The starting design is an 81-residue minibinder that lies against a bacterial PAAR domain-containing protein, pairing its strands with the target's. All structures and binding outcomes here come from computation, and none has been measured.

Target: MKVIIVGDSLNNGGTVITGSQDPEVNLDLFAAVGDKVICHIHGESEIVEGSPEATIDDRAIALEGHKTLCGCSLVASKKRILTFEIHPDQPGNLKIYTK

Starting binder: GTVTKRARVTDARIAGNNLIMDFVLRINRGTNIRFRATAPKSKPPQDFLARVESFRGKTIDVEIVDTPEGIRFTARFPPPQ

Predicted complex (target, then binder):
Amino acid sequence: MKVIIVGDSLNNGGTVITGSQDPEVNLDLFAAVGDKVICHIHGESEIVEGSPEATIDDRAIALEGHKTLCGCSLVASKKRILTFEIHPDQPGNLKIYTK
Amino acid sequence: GTVTKRARVTDARIAGNNLIMDFVLRINRGTNIRFRATAPKSKPPQDFLARVESFRGKTIDVEIVDTPEGIRFTARFPPPQ
């Protein structure tokens, strides 16, 4: 599943304008329920749908296809796919994907 | 870049045919990510599965890497003693 970050689009045009960031890694992290969007049709709105399995600061992380208050859907960048891997220390690595 | 963050394992169990692990990952002083990782229990090594519940409440390191395919989070568990 694809996560939403600042700069991602809405299906009817528009842009996600707020989200979490981590300056140590210089990465845009996740947009979540309550983050702001600009919809080209409806104007300023917010994200109202998110993952039941992942939160950032107690707000559900937004994924592609999740809805805004104005009724539009979020579109994820192809460059941002959340991958989570579990790697036990020696003697081997374990990969477990959350997407 | 690669950055290491600390995570607490808040649940770790086998449920049916699945390994379930819940994490709280500390990104910075005020930001936490909570997430559930699920995998078929056939994927992890047997010795890891045998001790998986002992990780509840433990703090582990998680590496964050920006790759061309996406942001990868890699959890590192200590080996058996």

Binder strand 3 uses N32, R34 and R36 to make backbone hydrogen bonds with target D57, T55 and E53. Strand 5, from I71 to F77, pairs similarly with the target stretch from I81 to H87. Binder M21, F23, F35, F48 and F73 pack around target F84 and I86, while binder K5, D66 and R72 form salt bridges. Each step mutates the parent, meaning the best design so far, and is compared with it.

The first step puts R34Y on the binder, and predicted affinity matches the parent's. This strand 3 position holds target T55 through the backbone, a bond that tyrosine makes just as arginine does, which probably explains the tolerance. The parent keeps R34.

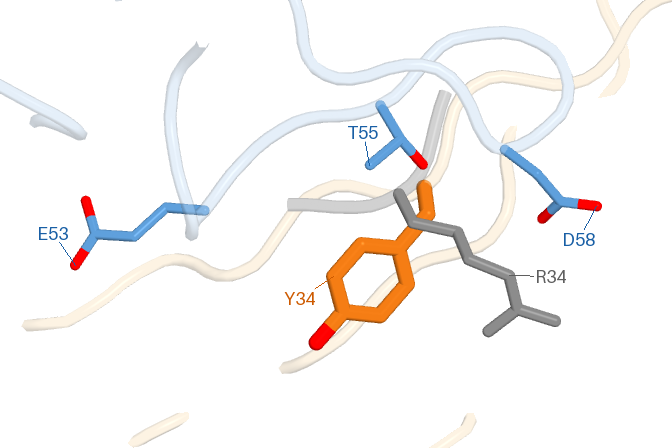
R34Y beside target E53, T55 and D58, with the old side chain gray, the new one orange and target residues blue. Dashes in these pictures mark polar contacts in a single prediction; the text counts only contacts that most of the models share.

Next comes I27T+I71L, a large predicted improvement on the parent. In strand 2, I27 rests against target L29, whereas T27 hydrogen-bonds to target D22 and touches V25. In strand 5, L71 keeps the backbone pairing and the contact with target L27, and adds target N26, F30 and L82. The whole pose shifts. A small hydroxyl plausibly suits the acidic loop, and leucine may fit the hydrophobic patch better, but their contributions cannot be separated. Both carry forward.

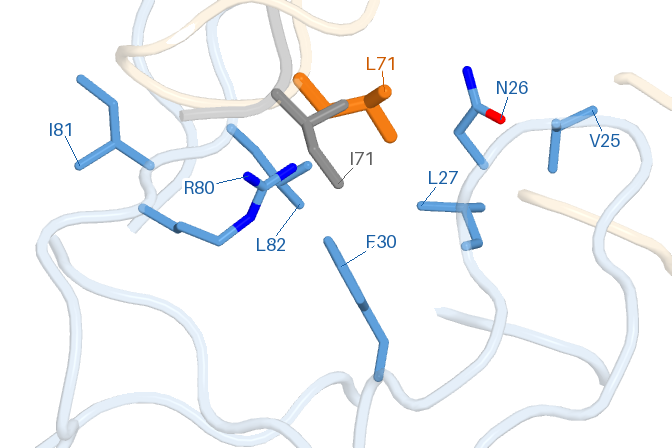
I71L among target N26, L27, F30 and L82.

The binder is changed by R72E+T74R, with no net effect on modelled binding. R72 in strand 5 lies against target T83 and E85, close to the like charge of target K95. E72 instead forms a salt bridge with that lysine and contacts target Y97. Position 74 only grazes the target either way. One set of contacts seems to replace another of similar worth, and neither mutation is kept.

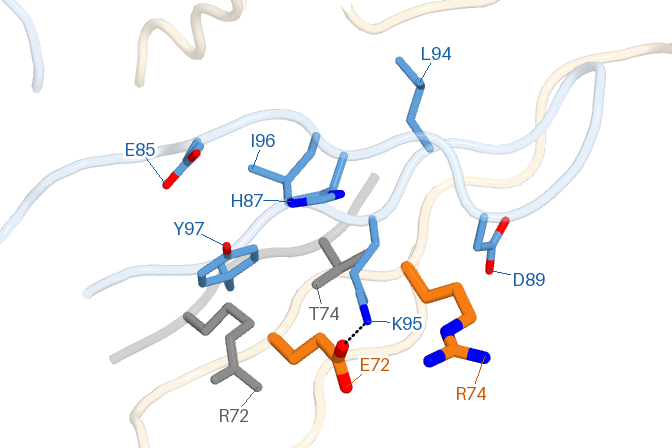
R72E+T74R with target E85, H87, L94, K95 and Y97.

For A37G, the predicted strength of binding holds. The alanine methyl in strand 3 touches target I96, while glycine only skims target F84 and T98. Backbone hydrogen bonds to target N26 appear elsewhere and may offset the small loss of packing. A37 stays.

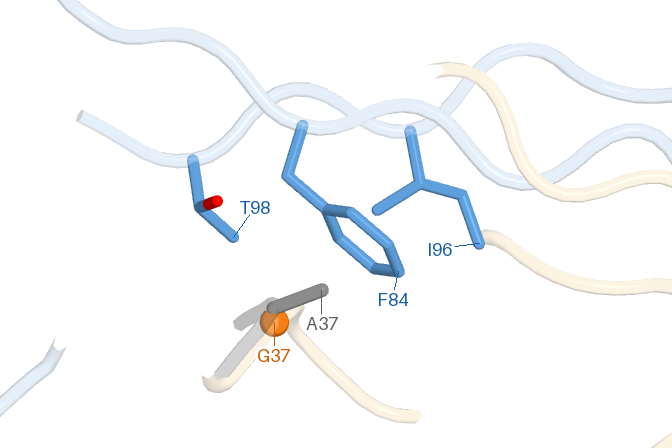
A37G near target F84, I96 and T98.

With N32T on the binder, computed affinity rises above the parent's. Both residues make the same backbone hydrogen bonds with target D57, so the local contacts do not explain the gain. Threonine favors strand conformations and may steady strand 3. Elsewhere, binder T27 and R29 gain contacts with target E24, and binder G1 with target N26. T32 joins the parent.

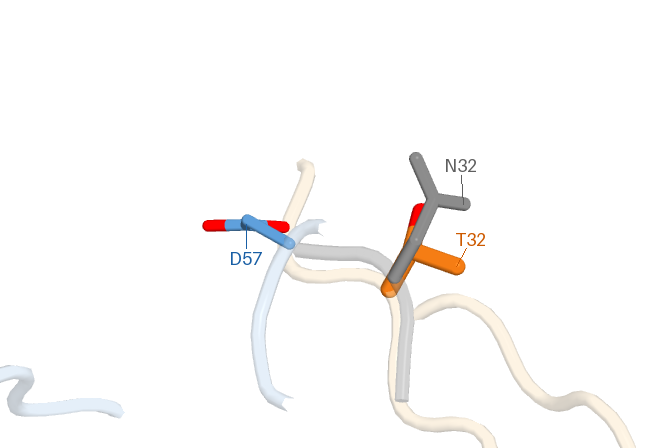
N32T next to target D57.

The F48I step brings no predicted change from the parent. F48 reaches from the binder's helix to target I86 and P88, and the shorter isoleucine makes no lasting contact with the target. The ring's packing thus appears dispensable, though the parent retains it.

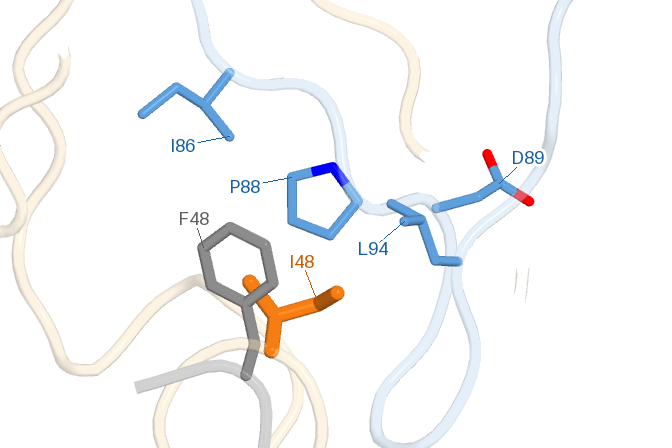
F48I with target I86, P88, D89 and L94.

The same position is changed by F48W, and expected binding stays level. Tryptophan keeps the contact with target P88 but gives up target I86, while binder P44 also settles against that proline. A larger ring seems to add nothing overall and is not adopted.

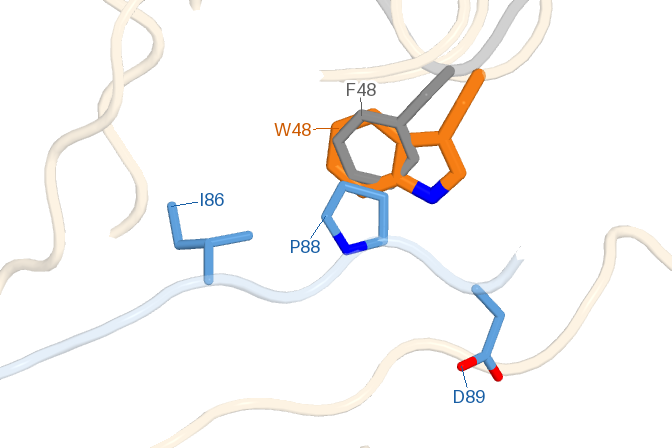
F48W beside target I86, P88 and D89.

For F48V, modelled binding strength persists. Like isoleucine, valine loses the phenylalanine's contacts with target I86 and P88. Together, the three substitutions suggest that the interface depends little on this helix position. F48 remains.

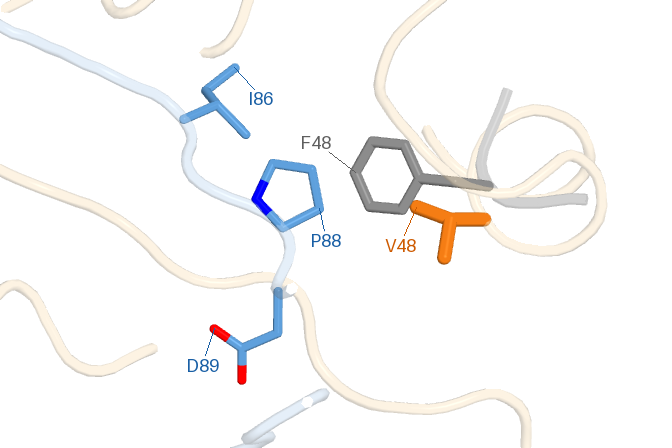
F48V beside target I86, P88 and D89.

With G30I+R72E, predicted affinity falls far below the parent's. Beforehand, G30 in strand 3 just brushes target D57, and R72 forms a salt bridge with target E85. The variant cannot be placed reliably on the target, so its contacts are unknown. R72E is tolerated alongside T74R in an earlier parent, which casts suspicion on replacing a flexible glycine with a bulky residue. However, E72 could also repel target E85 without that added arginine nearby. Both mutations are dropped.

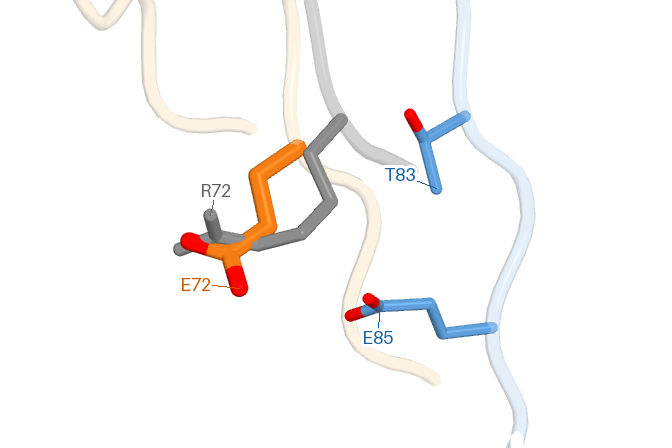
R72E laid onto the parent's pose, near target T83 and E85.

The next step, L19V+F77L, is a computed improvement on the parent. Position 19 in strand 2 makes only glancing contact with target I86 before and after. In strand 5, L77 preserves the packing against target I86 and the backbone bond to H87, and adds one to target D89. The longer strand pairing may account for the gain, although neither mutation is tested alone. Both are kept.

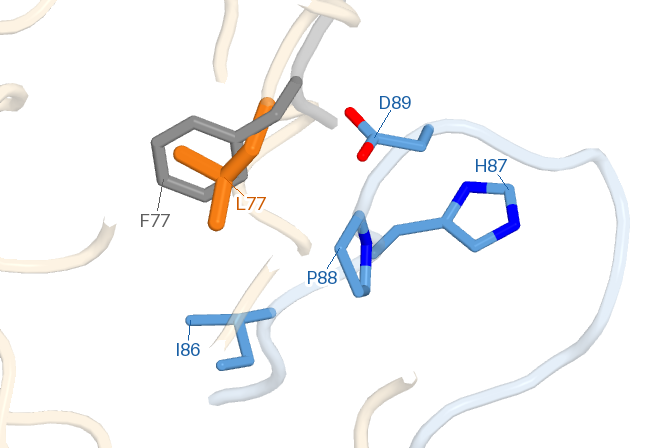
F77L along target I86, H87, P88 and D89.

The binder is changed by T74H, and predicted binding suffers. T74 in strand 5 hydrogen-bonds to target E85 and leans on target H87, but histidine retains only the latter contact. The missing hydroxyl bond is a likely cause, perhaps along with binder P79 leaving target D89. T74 stays.

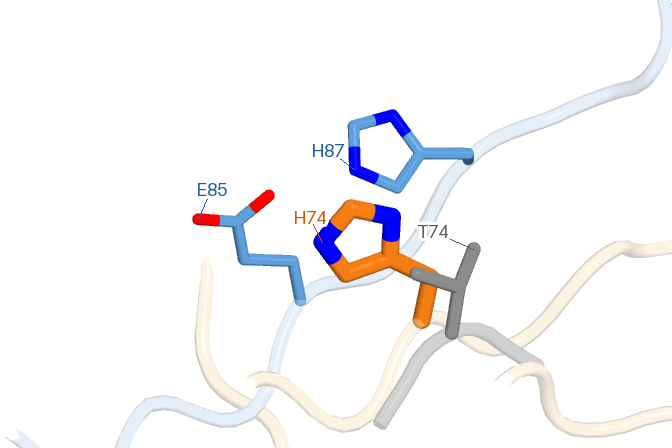
T74H with target E85 and H87.

For T38L, the expected strength of binding shrinks. T38 in strand 3 hardly reaches target E53, and leucine adds only faint contact with target F84 and I86. At target I86, binder A37 gains a contact and binder F23 loses one. These changes offer no clear explanation, and the parent is unchanged.

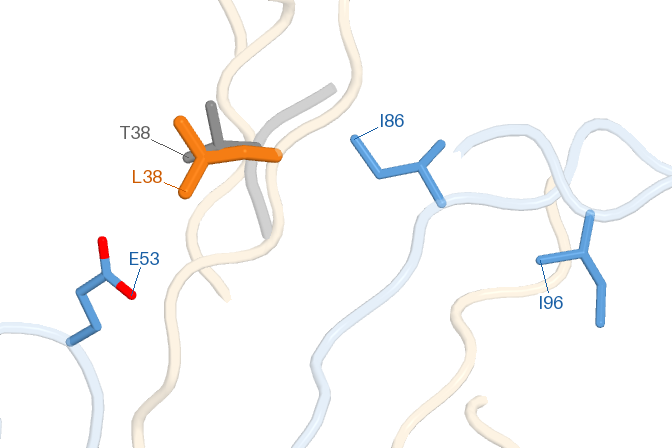
T38L near target E53, I86 and I96.

With T27K on the binder, modelled affinity drops sharply relative to the parent. T27 hydrogen-bonds to target D22 and nestles against E24 and V25 in the same loop, while the lysine variant has no dependable bound arrangement. A positive charge might seem suited to these acidic residues, but the site probably needs threonine's compact shape and hydroxyl. T27 is retained.

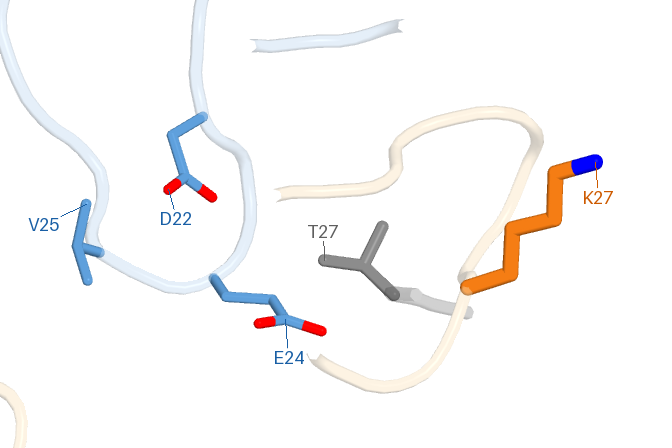
T27K at target D22, E24 and V25.

The F73I step is a predicted regression from the parent. F73, in the middle of strand 5, packs against target L82 and F84 and pairs with the backbone of target T83 and E85. Isoleucine keeps only the F84 contact. The aromatic ring appears both to fill hydrophobic space and to help hold the strands together, and it remains in the parent.

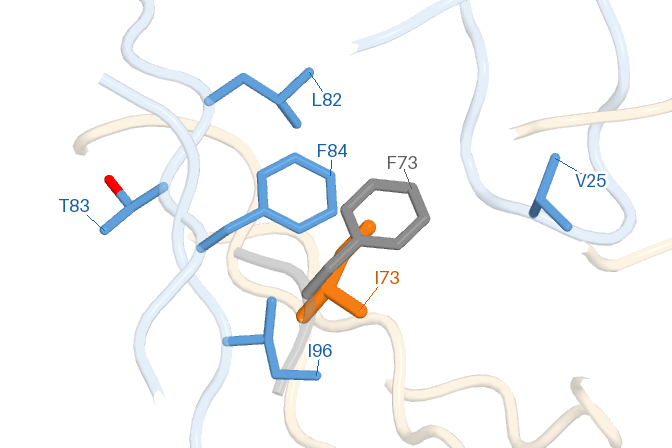
F73I among target V25, L82, T83, F84 and I96.

The binder is changed by T27R, and computed binding is severely impaired. As with lysine, no trustworthy placement emerges once the threonine bonded to target D22 is replaced. Arginine has ample hydrogen-bond donors, so the likelier problem is that a long, charged side chain does not fit against this loop. The mutation is discarded.

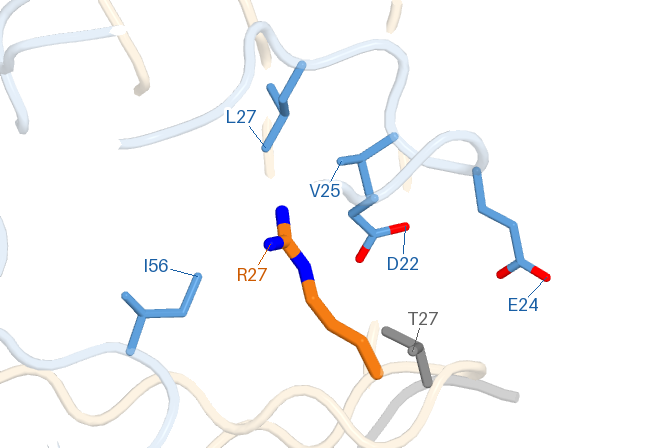
T27R with target D22, E24, V25, L27 and I56.

For P44Y, the predicted strength of binding grows. P44 sits in a binder loop and scarcely meets target P88. Tyrosine packs against both target I86 and P88 and hydrogen-bonds to the I86 backbone. Its reach presumably lets it cover nonpolar surface while its hydroxyl satisfies an exposed backbone group. Y44 carries forward.

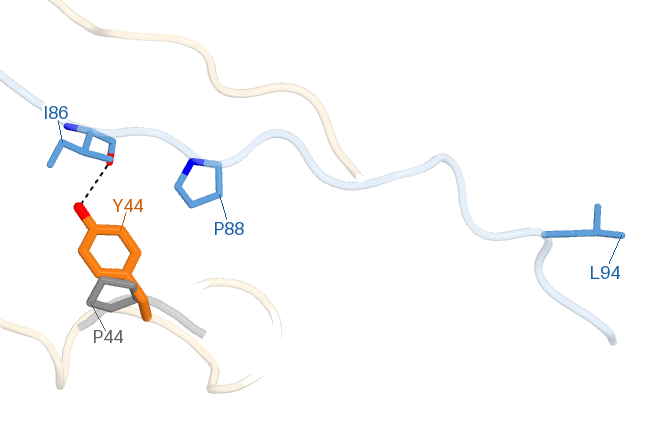
P44Y beside target I86, P88 and L94.

With E69D, expected affinity is about the same as the parent's. Both versions of this loop residue bond to target I81 backbone to backbone, so shortening the acidic side chain probably matters little. E69 stays.

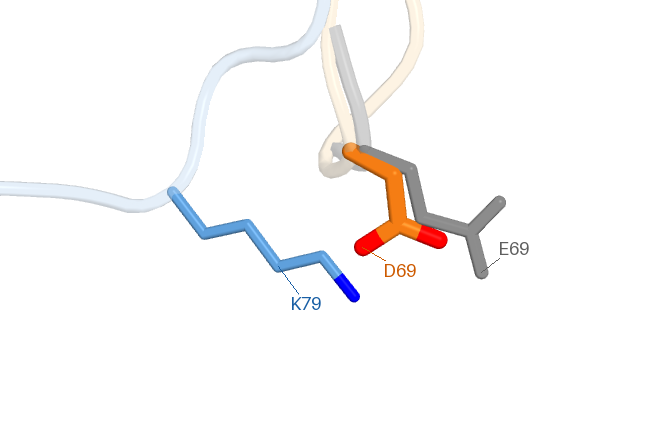
E69D near target K79.

The best design overall is L19V+I27T+N32T+P44Y+I71L+F77L. It is predicted to bind far better than the start, with a confidently modelled interface.

Its sequence: GTVTKRARVTDARIAGNNVIMDFVLRTNRGTTIRFRATAPKSKYPQDFLARVESFRGKTIDVEIVDTPEGLRFTARLPPPQ

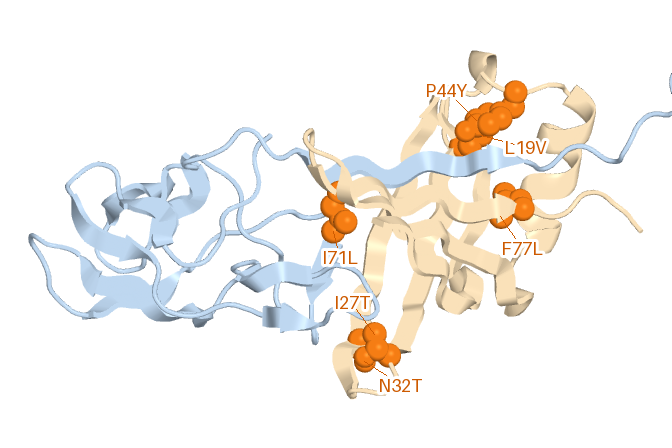
The whole final complex, with the target pale blue, the binder pale orange and side chains that differ from the start as orange spheres.

Against this target, the predictions favor two paired strands, with binder positions 32 to 36 along target E53 to D57, and positions 69 to 77 along target I81 to D89. On the first, threonine is preferred to asparagine at 32. The second does best with an aromatic ring at 73 against target L82 and F84, and a small hydroxyl at 74 for target E85. Leucines at 71 and 77 and threonine at 27, which bonds to target D22, also belong to the favored set, though each arrives with another mutation. Tyrosine at 44 adds packing and a hydrogen bond around target I86 and P88.

Binder positions 34, 37, 48 and 69 tolerate the substitutions tried. The predictions argue against histidine at 74, isoleucine at 73 and leucine at 38, and most strongly against the G30I+R72E combination and long basic side chains at 27, however inviting the target's acidic loop looks.